Researcher: The target is 7,8-dihydroneopterin aldolase from a Gemmatimonadota bacterium: MQCEGPDVDRIILPEMPLRARVGVSAEERASEQEIFVDVELGLDLRPAGTSDDFGLTVDYEAVCEAVAAVARSRPFALIEAIAEECARVVLTAFAVEEVRVRVRKPGALRSRGVPYAAVEVLRRRG

The starting binder is a nanobody: QVQLQESGGGLVQAGGSLRLSCAASEHDDSIVMMGWFRQAPGKEREFVAAILWVVDFTYYADSVKGRFTISRDNAKRTQYLQMSSLKPEDTAVYYCAASEYAGHPRSHRGYEYWGQGTQVTVSS

Here is the predicted structure of the unmutated complex.
Amino acid sequence: MQCEGPDVDRIILPEMPLRARVGVSAEERASEQEIFVDVELGLDLRPAGTSDDFGLTVDYEAVCEAVAAVARSRPFALIEAIAEECARVVLTAFAVEEVRVRVRKPGALRSRGVPYAAVEVLRRRG
Amino acid sequence: QVQLQESGGGLVQAGGSLRLSCAASEHDDSIVMMGWFRQAPGKEREFVAAILWVVDFTYYADSVKGRFTISRDNAKRTQYLQMSSLKPEDTAVYYCAASEYAGHPRSHRGYEYWGQGTQVTVSS
């Protein structure tokens, strides 16, 4: 059995399709593009899991809504900046120990035969 | 300690408008979510609207979508609830709330700080 996770349990919110104005050129930033965002939240899930109490976990919908709000909040030059801001907002606003954010931009390297570019950040409270 | 002060309640006829305000009396950089709840006589306190401070994202109860707008003024550390197209069913005491976390924006259990409430009465 392969354990892939960190020392804490995780909530996994995969492949959120979002709209963002992103790119190094002003033309790219003038209109929305589709990106995909994965978020994994690190927190101890045993209290919620053993009690079946919604109040002891986080509202997954609220996290998705906050991440979508970041993507729409302003134009970004870099998907690294989107990933960093999502991580900052999640750690600031939600009671989690860590967050992993992956941002994928389809078509960014199409001329090179690469189907997308992606970045992934891991940030911890503390 | 954060103290919340509501204002702007009153009596209004159905179809009318009212604007509620909630001021935080002390600055606390740890607050990330502010919201409004209401309680009618004989009913449980229910969610109305909330705003996630860090990204200006707003949440609304289905019963008020399209009629109410929550907003904030960072310079005054004040949030507002603009209520339009008011109905007798909106009659309640309205409470301002604040939280250090946005984990449960639609539940009163997600908020640590509460105002004293302001009465809104909508006559038919």

Numbering is sequential along each chain, with no antibody scheme. Where does the nanobody sit?

Modeller: Its CDR1 and CDR2 lie against helical target residues, including E65, A69, V89, T92 and A93. CDR3 reaches target F54 through D59, A62, and A93 through A95. Every structure and binding outcome here is predicted rather than measured.

Researcher: G103N would impair recognition of the target. True?

Modeller: Not true; predicted recognition improves greatly. The CDR3 glycine offers only a backbone hydrogen bond to target D59. Asparagine keeps it, rests against target F94 and A95, and hydrogen bonds to the A95 backbone. A short polar side chain probably suits this spot because it can pair with exposed loop backbone. This candidate becomes the parent sequence.

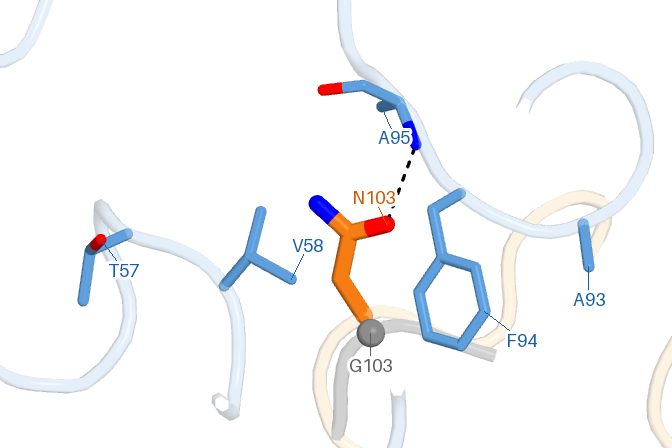
G103N near target T57, V58 and A93 through A95, with the old side chain gray, the new one orange and the target blue. These views use one predicted model apiece and draw its polar contacts as dashes; the discussion ignores those that don't recur across predictions.

Researcher: Evaluate the effect of F57W + A102V + N103T on affinity.

Modeller: Predicted affinity drops sharply. In the parent sequence, CDR2's F57 lies on target E65 and A69, while A102 and N103 hydrogen bond to the target's backbone. The candidate has no reliable placement, so there are no new contacts to compare. Branched side chains might crowd CDR3, but no single edit can be blamed.

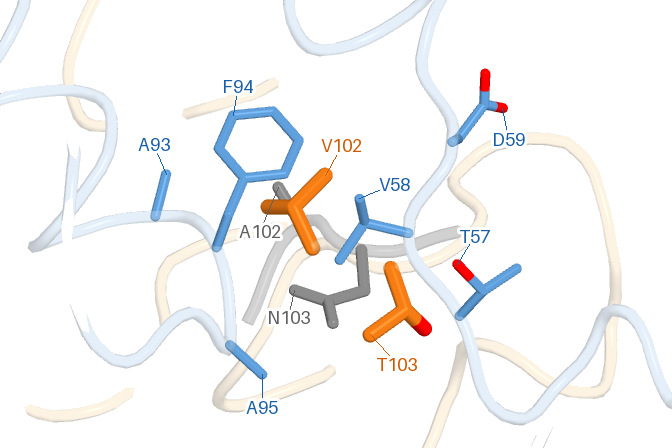
N103T and A102V near target T57 through D59 and A93 through A95.

Researcher: I only have budget for variants that improve binding. Does Y59V + N103V qualify?

Modeller: It doesn't; predicted binding falls steeply, again without a trustworthy pose. Valine has neither the reach of CDR2's Y59, which touches target E65, nor the amide of N103. Either loss could matter.

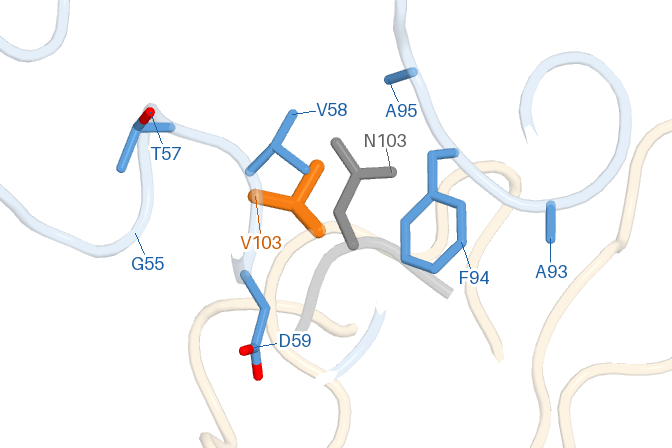
N103V near target G55, T57 through D59 and A93 through A95.

Researcher: Is binding worse or better with V32F + P105D?

Modeller: Much worse, as modelled. In CDR1, V32 sits on target T92 and A93, whereas phenylalanine meets R88 and T92. In CDR3, proline's contact with target A62 goes, and aspartate finds no stable partner. Binder A102 also loses its packing on target A93. Both the extra bulk and an acid near an acidic surface are plausible causes.

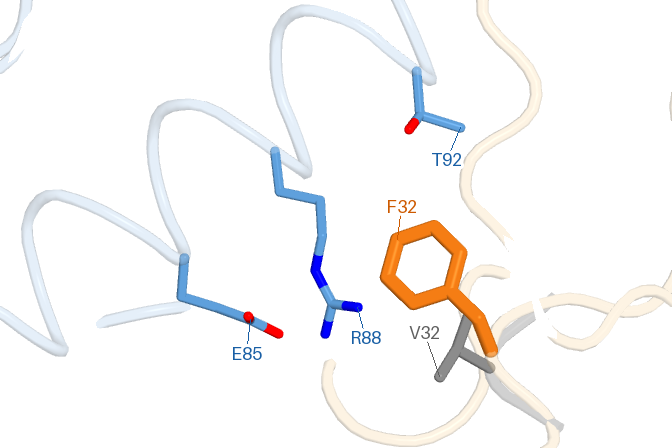
V32F near target E85, R88 and T92, with the old binder laid onto the new pose.

Researcher: V32I + R106E would impair recognition. True?

Modeller: True, recognition is predicted to suffer. Isoleucine keeps target A93 but loses T92. In CDR3, glutamate gives up arginine's salt bridge to target E65 and makes no lasting contact. Charge repulsion may contribute, though the two edits aren't separated.

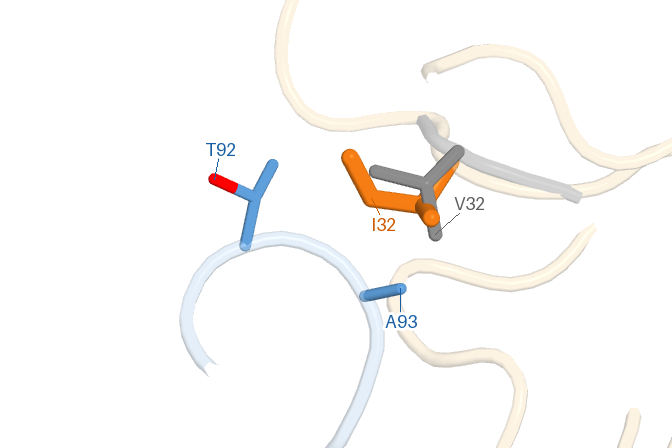
V32I beside target T92 and A93.

Researcher: What does F57A + T58A do to affinity?

Modeller: Computed affinity increases. In CDR2, A57 retains target E65 and releases A69, while position 58 goes from no steady contact to grazing E65. Binder Y59 now rests on target A62 and hydrogen bonds to its backbone, although R106 loses its salt bridge. Smaller neighbours may let the tyrosine settle against the helix. Both edits enter the parent sequence.

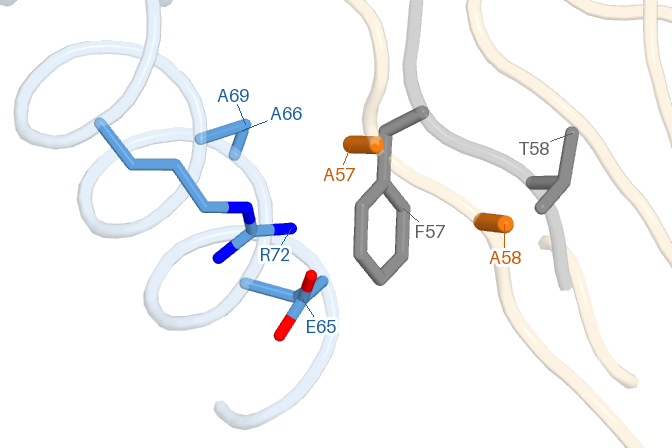
F57A and T58A near target E65, A66, A69 and R72.

Researcher: Does D56H qualify as an improvement?

Modeller: It doesn't; predicted binding is flat. The CDR2 aspartate only brushes target A69 and R72. With histidine there, the binder's backbone hydrogen bonds to R72, which needs no particular side chain. The parent sequence keeps D56.

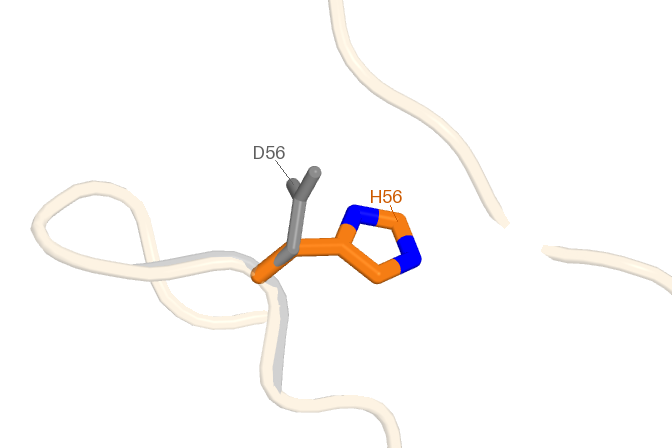
D56H, with no target residue near enough to be drawn.

Researcher: Is binding worse or better with V54I + A102V?

Modeller: Worse, by prediction. In CDR2, isoleucine covers the same target V89 and T92 as valine. V102 keeps the backbone hydrogen bond to target A93 but loses alanine's packing on A93 and F94. That suggests a poorer fit at 102, although the edit isn't isolated.

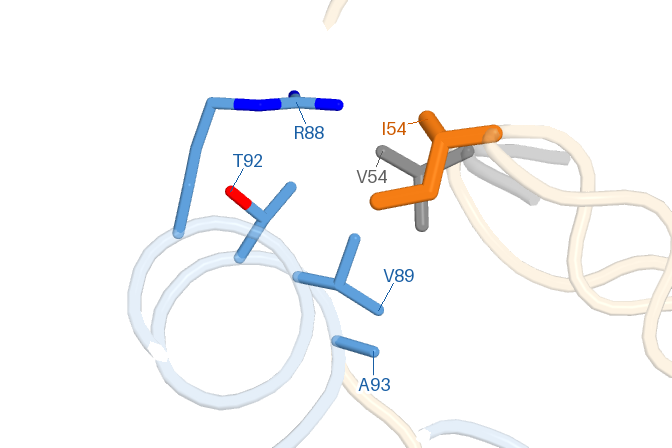
V54I near target R88, V89, T92 and A93.

Researcher: V55I + H104T would impair recognition. True?

Modeller: Not true; modelled recognition holds steady. In CDR2, isoleucine meets target A69, V70 and V89, just as valine does. In CDR3, threonine still touches target F54 but loses histidine's packing on G55 and V58 and its hydrogen bonds to the F54 and T57 backbone. Those contacts may matter little, or the edits may offset each other. Neither is carried forward.

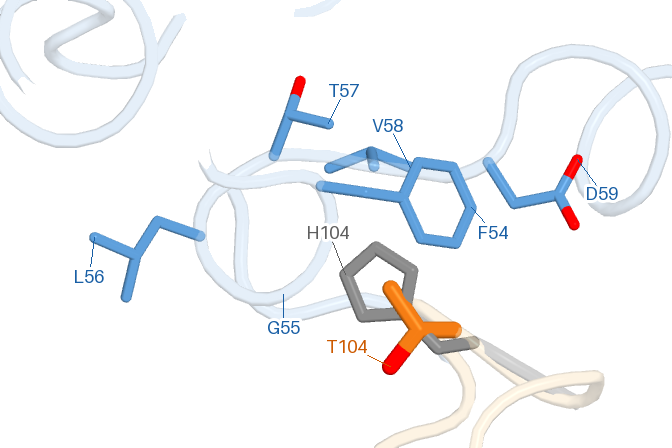
H104T beside target F54 through D59.

Researcher: Evaluate H104N for its effect on affinity.

Modeller: There is no discernible effect on predicted affinity. Asparagine preserves the hydrogen bond to target F54's backbone, while histidine's packing and its bond to T57 disappear. The ring therefore seems dispensable, though H104 stays in the parent sequence.

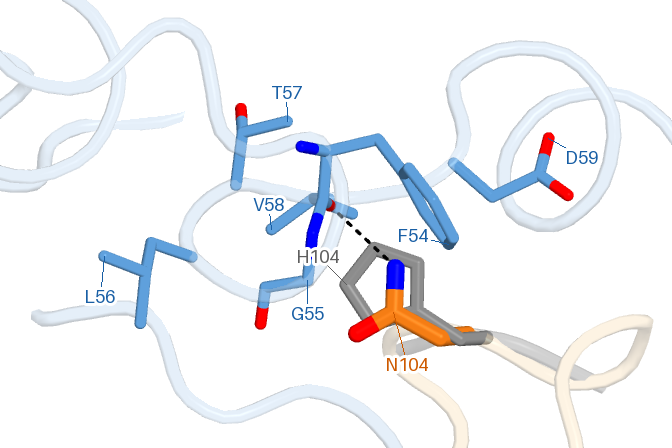
H104N beside target F54 through D59.

Researcher: Does V55S + A57K + P105H earn a place in my budget?

Modeller: It doesn't; predicted binding goes far down. Serine leaves the hydrophobic patch of target A69, V70 and V89 for E65. Lysine touches E65 as alanine does, without a salt bridge. Histidine trades proline's packing on target D59 and A62 for a hydrogen bond to D59, and binder Y59 loses its bond to A62. Uncovering the patch is one likely cost among several.

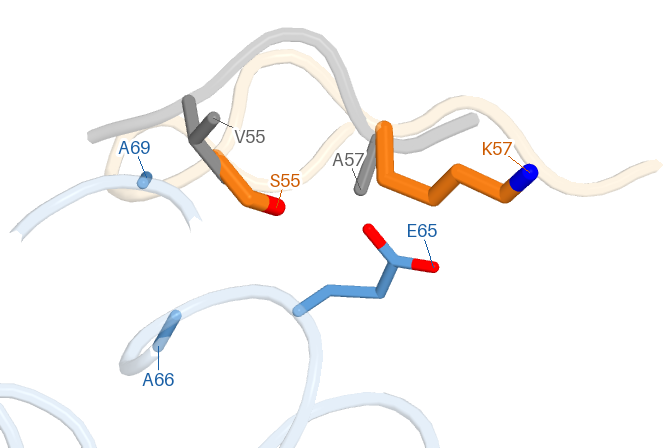
V55S and A57K near target E65, A66 and A69, with the old binder laid onto the new pose.

Researcher: Is binding worse or better with A57Q + Y59L?

Modeller: It is predicted to be worse. Glutamine moves from target E65 to A69 and hydrogen bonds to R72. Leucine keeps E65 but loses tyrosine's packing and hydrogen bond at target A62, and binder V55 slips off V70. The new polar contact apparently doesn't make up for those losses.

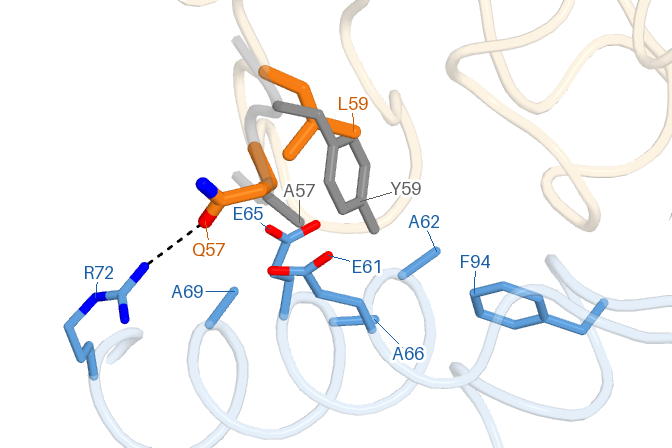
A57Q and Y59L near target E61, A62, E65, A66, A69, R72 and F94.

Researcher: V55I + Y101N + G110N would impair recognition. True?

Modeller: Not true; recognition is expected to improve. I55 retains valine's hydrophobic partners. In CDR3, tyrosine lies on target A95, whereas N101 only skims A93 and A95, and neither residue at 110 makes steady contact. Binder A57 gains target A66 and N103 gains V58, while R109 loses its salt bridge to target D53. The contacts don't reveal which edit helps. All three join the parent sequence.

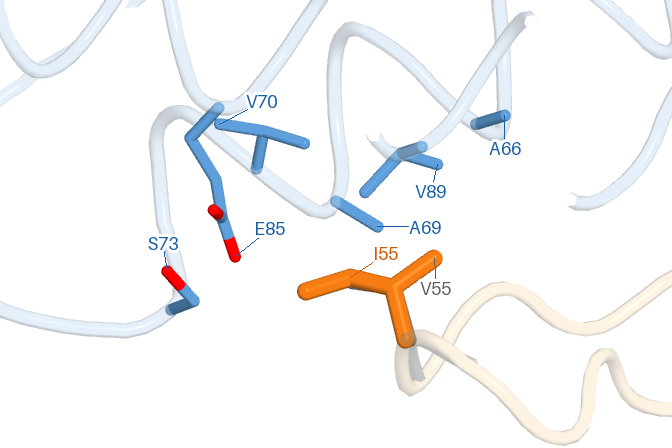
V55I near target A66, A69, V70, S73, E85 and V89.

Researcher: How does V54I + I55V + A102F affect affinity?

Modeller: Predicted affinity decreases greatly. I54 keeps the same partners, and V55 loses target V70. F102 retains the backbone bond to target A93, but packs against A62 and F94 instead of A93 and F94. Binder V32 and L52 also lose A93, so the ring may be prying that region apart, though it doesn't come alone.

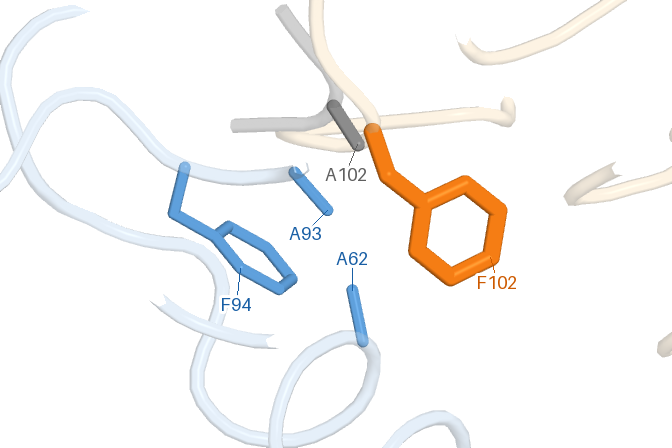
A102F near target A62, A93 and F94.

Researcher: Does V32L qualify for my budget?

Modeller: It doesn't; modelled binding falls a long way. Valine rests on target A93, and leucine shifts to T92. Binder N103 loses its packing on target A95, and H104 its hydrogen bond to G55. A longer side chain in CDR1 seems to disturb how CDR3 sits.

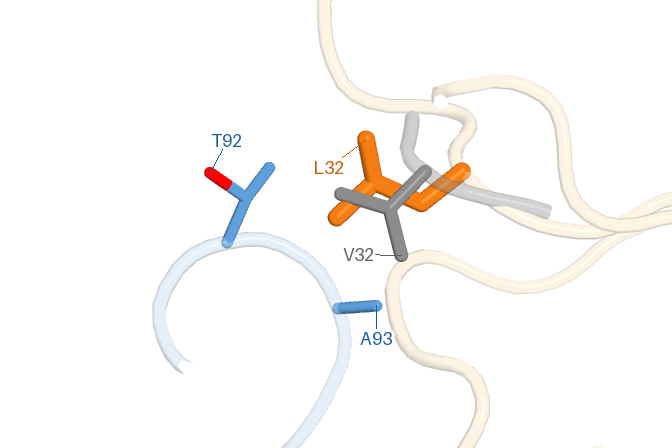
V32L beside target T92 and A93.

Researcher: Is binding worse or better with N103R?

Modeller: Worse, according to the prediction. Arginine keeps target V58 and the hydrogen bonds to D59 and A95, moves its packing from A95 to F94, and adds a bond to F94's backbone. The contacts don't explain the decline; burying a long, charged side chain may be costly.

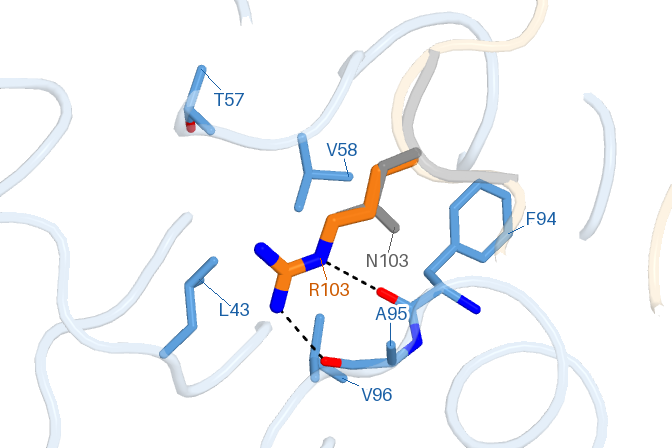
N103R near target L43, T57, V58 and F94 through V96.

Researcher: Y59R would impair recognition. True?

Modeller: True, and severely in the model. Arginine forms salt bridges with target E61 and E65, but loses tyrosine's packing and backbone hydrogen bond at A62. Binder A57 also leaves target A66. Tyrosine's fit against the helix appears worth more than pairing surface charges.

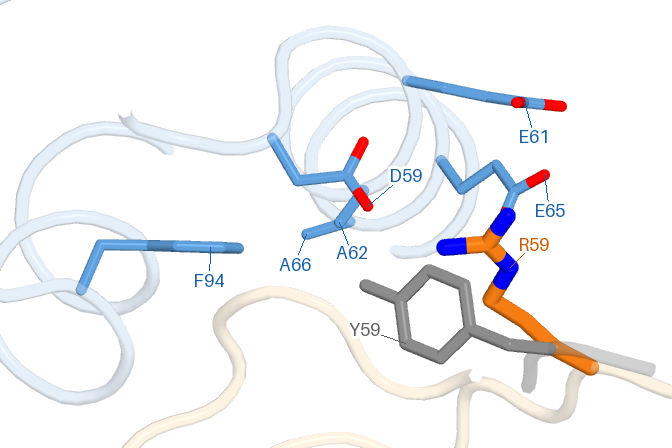
Y59R near target D59, E61, A62, E65, A66 and F94.

Researcher: Evaluate the effect of L52V + N103R + H104Y on affinity.

Modeller: Computed affinity decreases sharply. Shortening CDR2's L52 leaves only a glancing contact with target A93, and R103 again trades packing on A95 for F94. Y104 lies along target F54, T57, V58 and D59 without histidine's hydrogen bonds to the backbone. The drop exceeds that of N103R alone, so one or both of the other edits probably add to it.

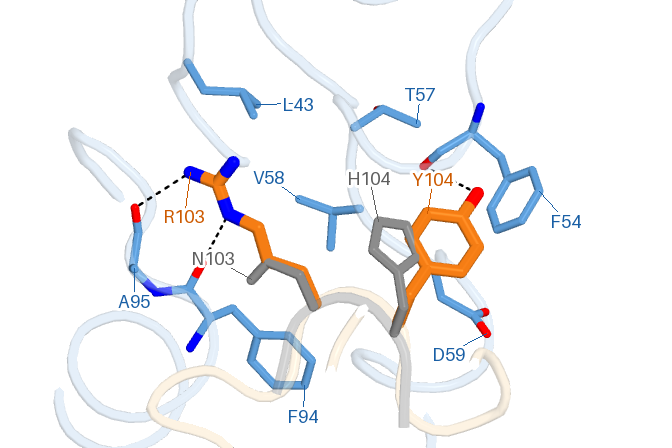
N103R and H104Y near target L43, F54, T57 through D59, F94 and A95.

Researcher: Which design comes out best overall?

Modeller: The one carrying V55I + F57A + T58A + Y101N + G103N + G110N, which has a confident modelled interface and is predicted to bind far better than the start: QVQLQESGGGLVQAGGSLRLSCAASEHDDSIVMMGWFRQAPGKEREFVAAILWVIDAAYYADSVKGRFTISRDNAKRTQYLQMSSLKPEDTAVYYCAASENANHPRSHRNYEYWGQGTQVTVSS

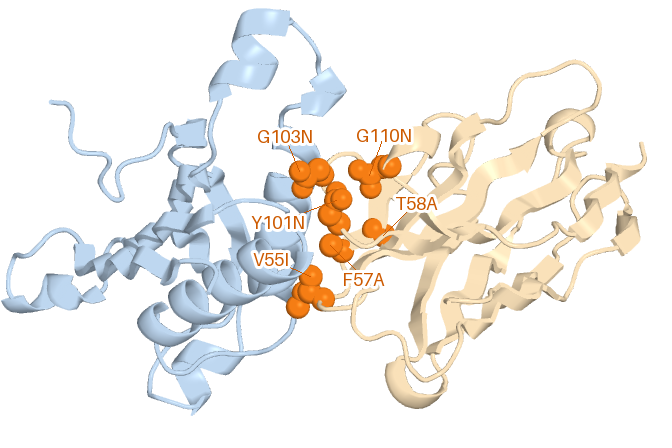
The final complex, with the target pale blue, the binder pale orange and side chains that differ from the start as orange spheres.

Researcher: What does this target want from a binder?

Modeller: The predictions favor a close fit and hydrogen bonds to the target's backbone. The clearest preferences are asparagine at binder 103, between target D59 and A95, tyrosine at 59 against target A62, and valine at 32 against target A93.

With less certainty, since these edits come in groups, they favor alanine at binder 57 and 102, leucine at 52, proline at 105, and valine at 54 and isoleucine at 55 over the hydrophobic surface around target V89. Binder 56 and 104 tolerate some polar replacements.

They discourage extra bulk at binder 32 and probably 102, a small polar residue at 55, and acids at 105 or 106. They also discourage arginine at 59 or 103, where added salt bridges or hydrogen bonds still come with weaker predicted binding.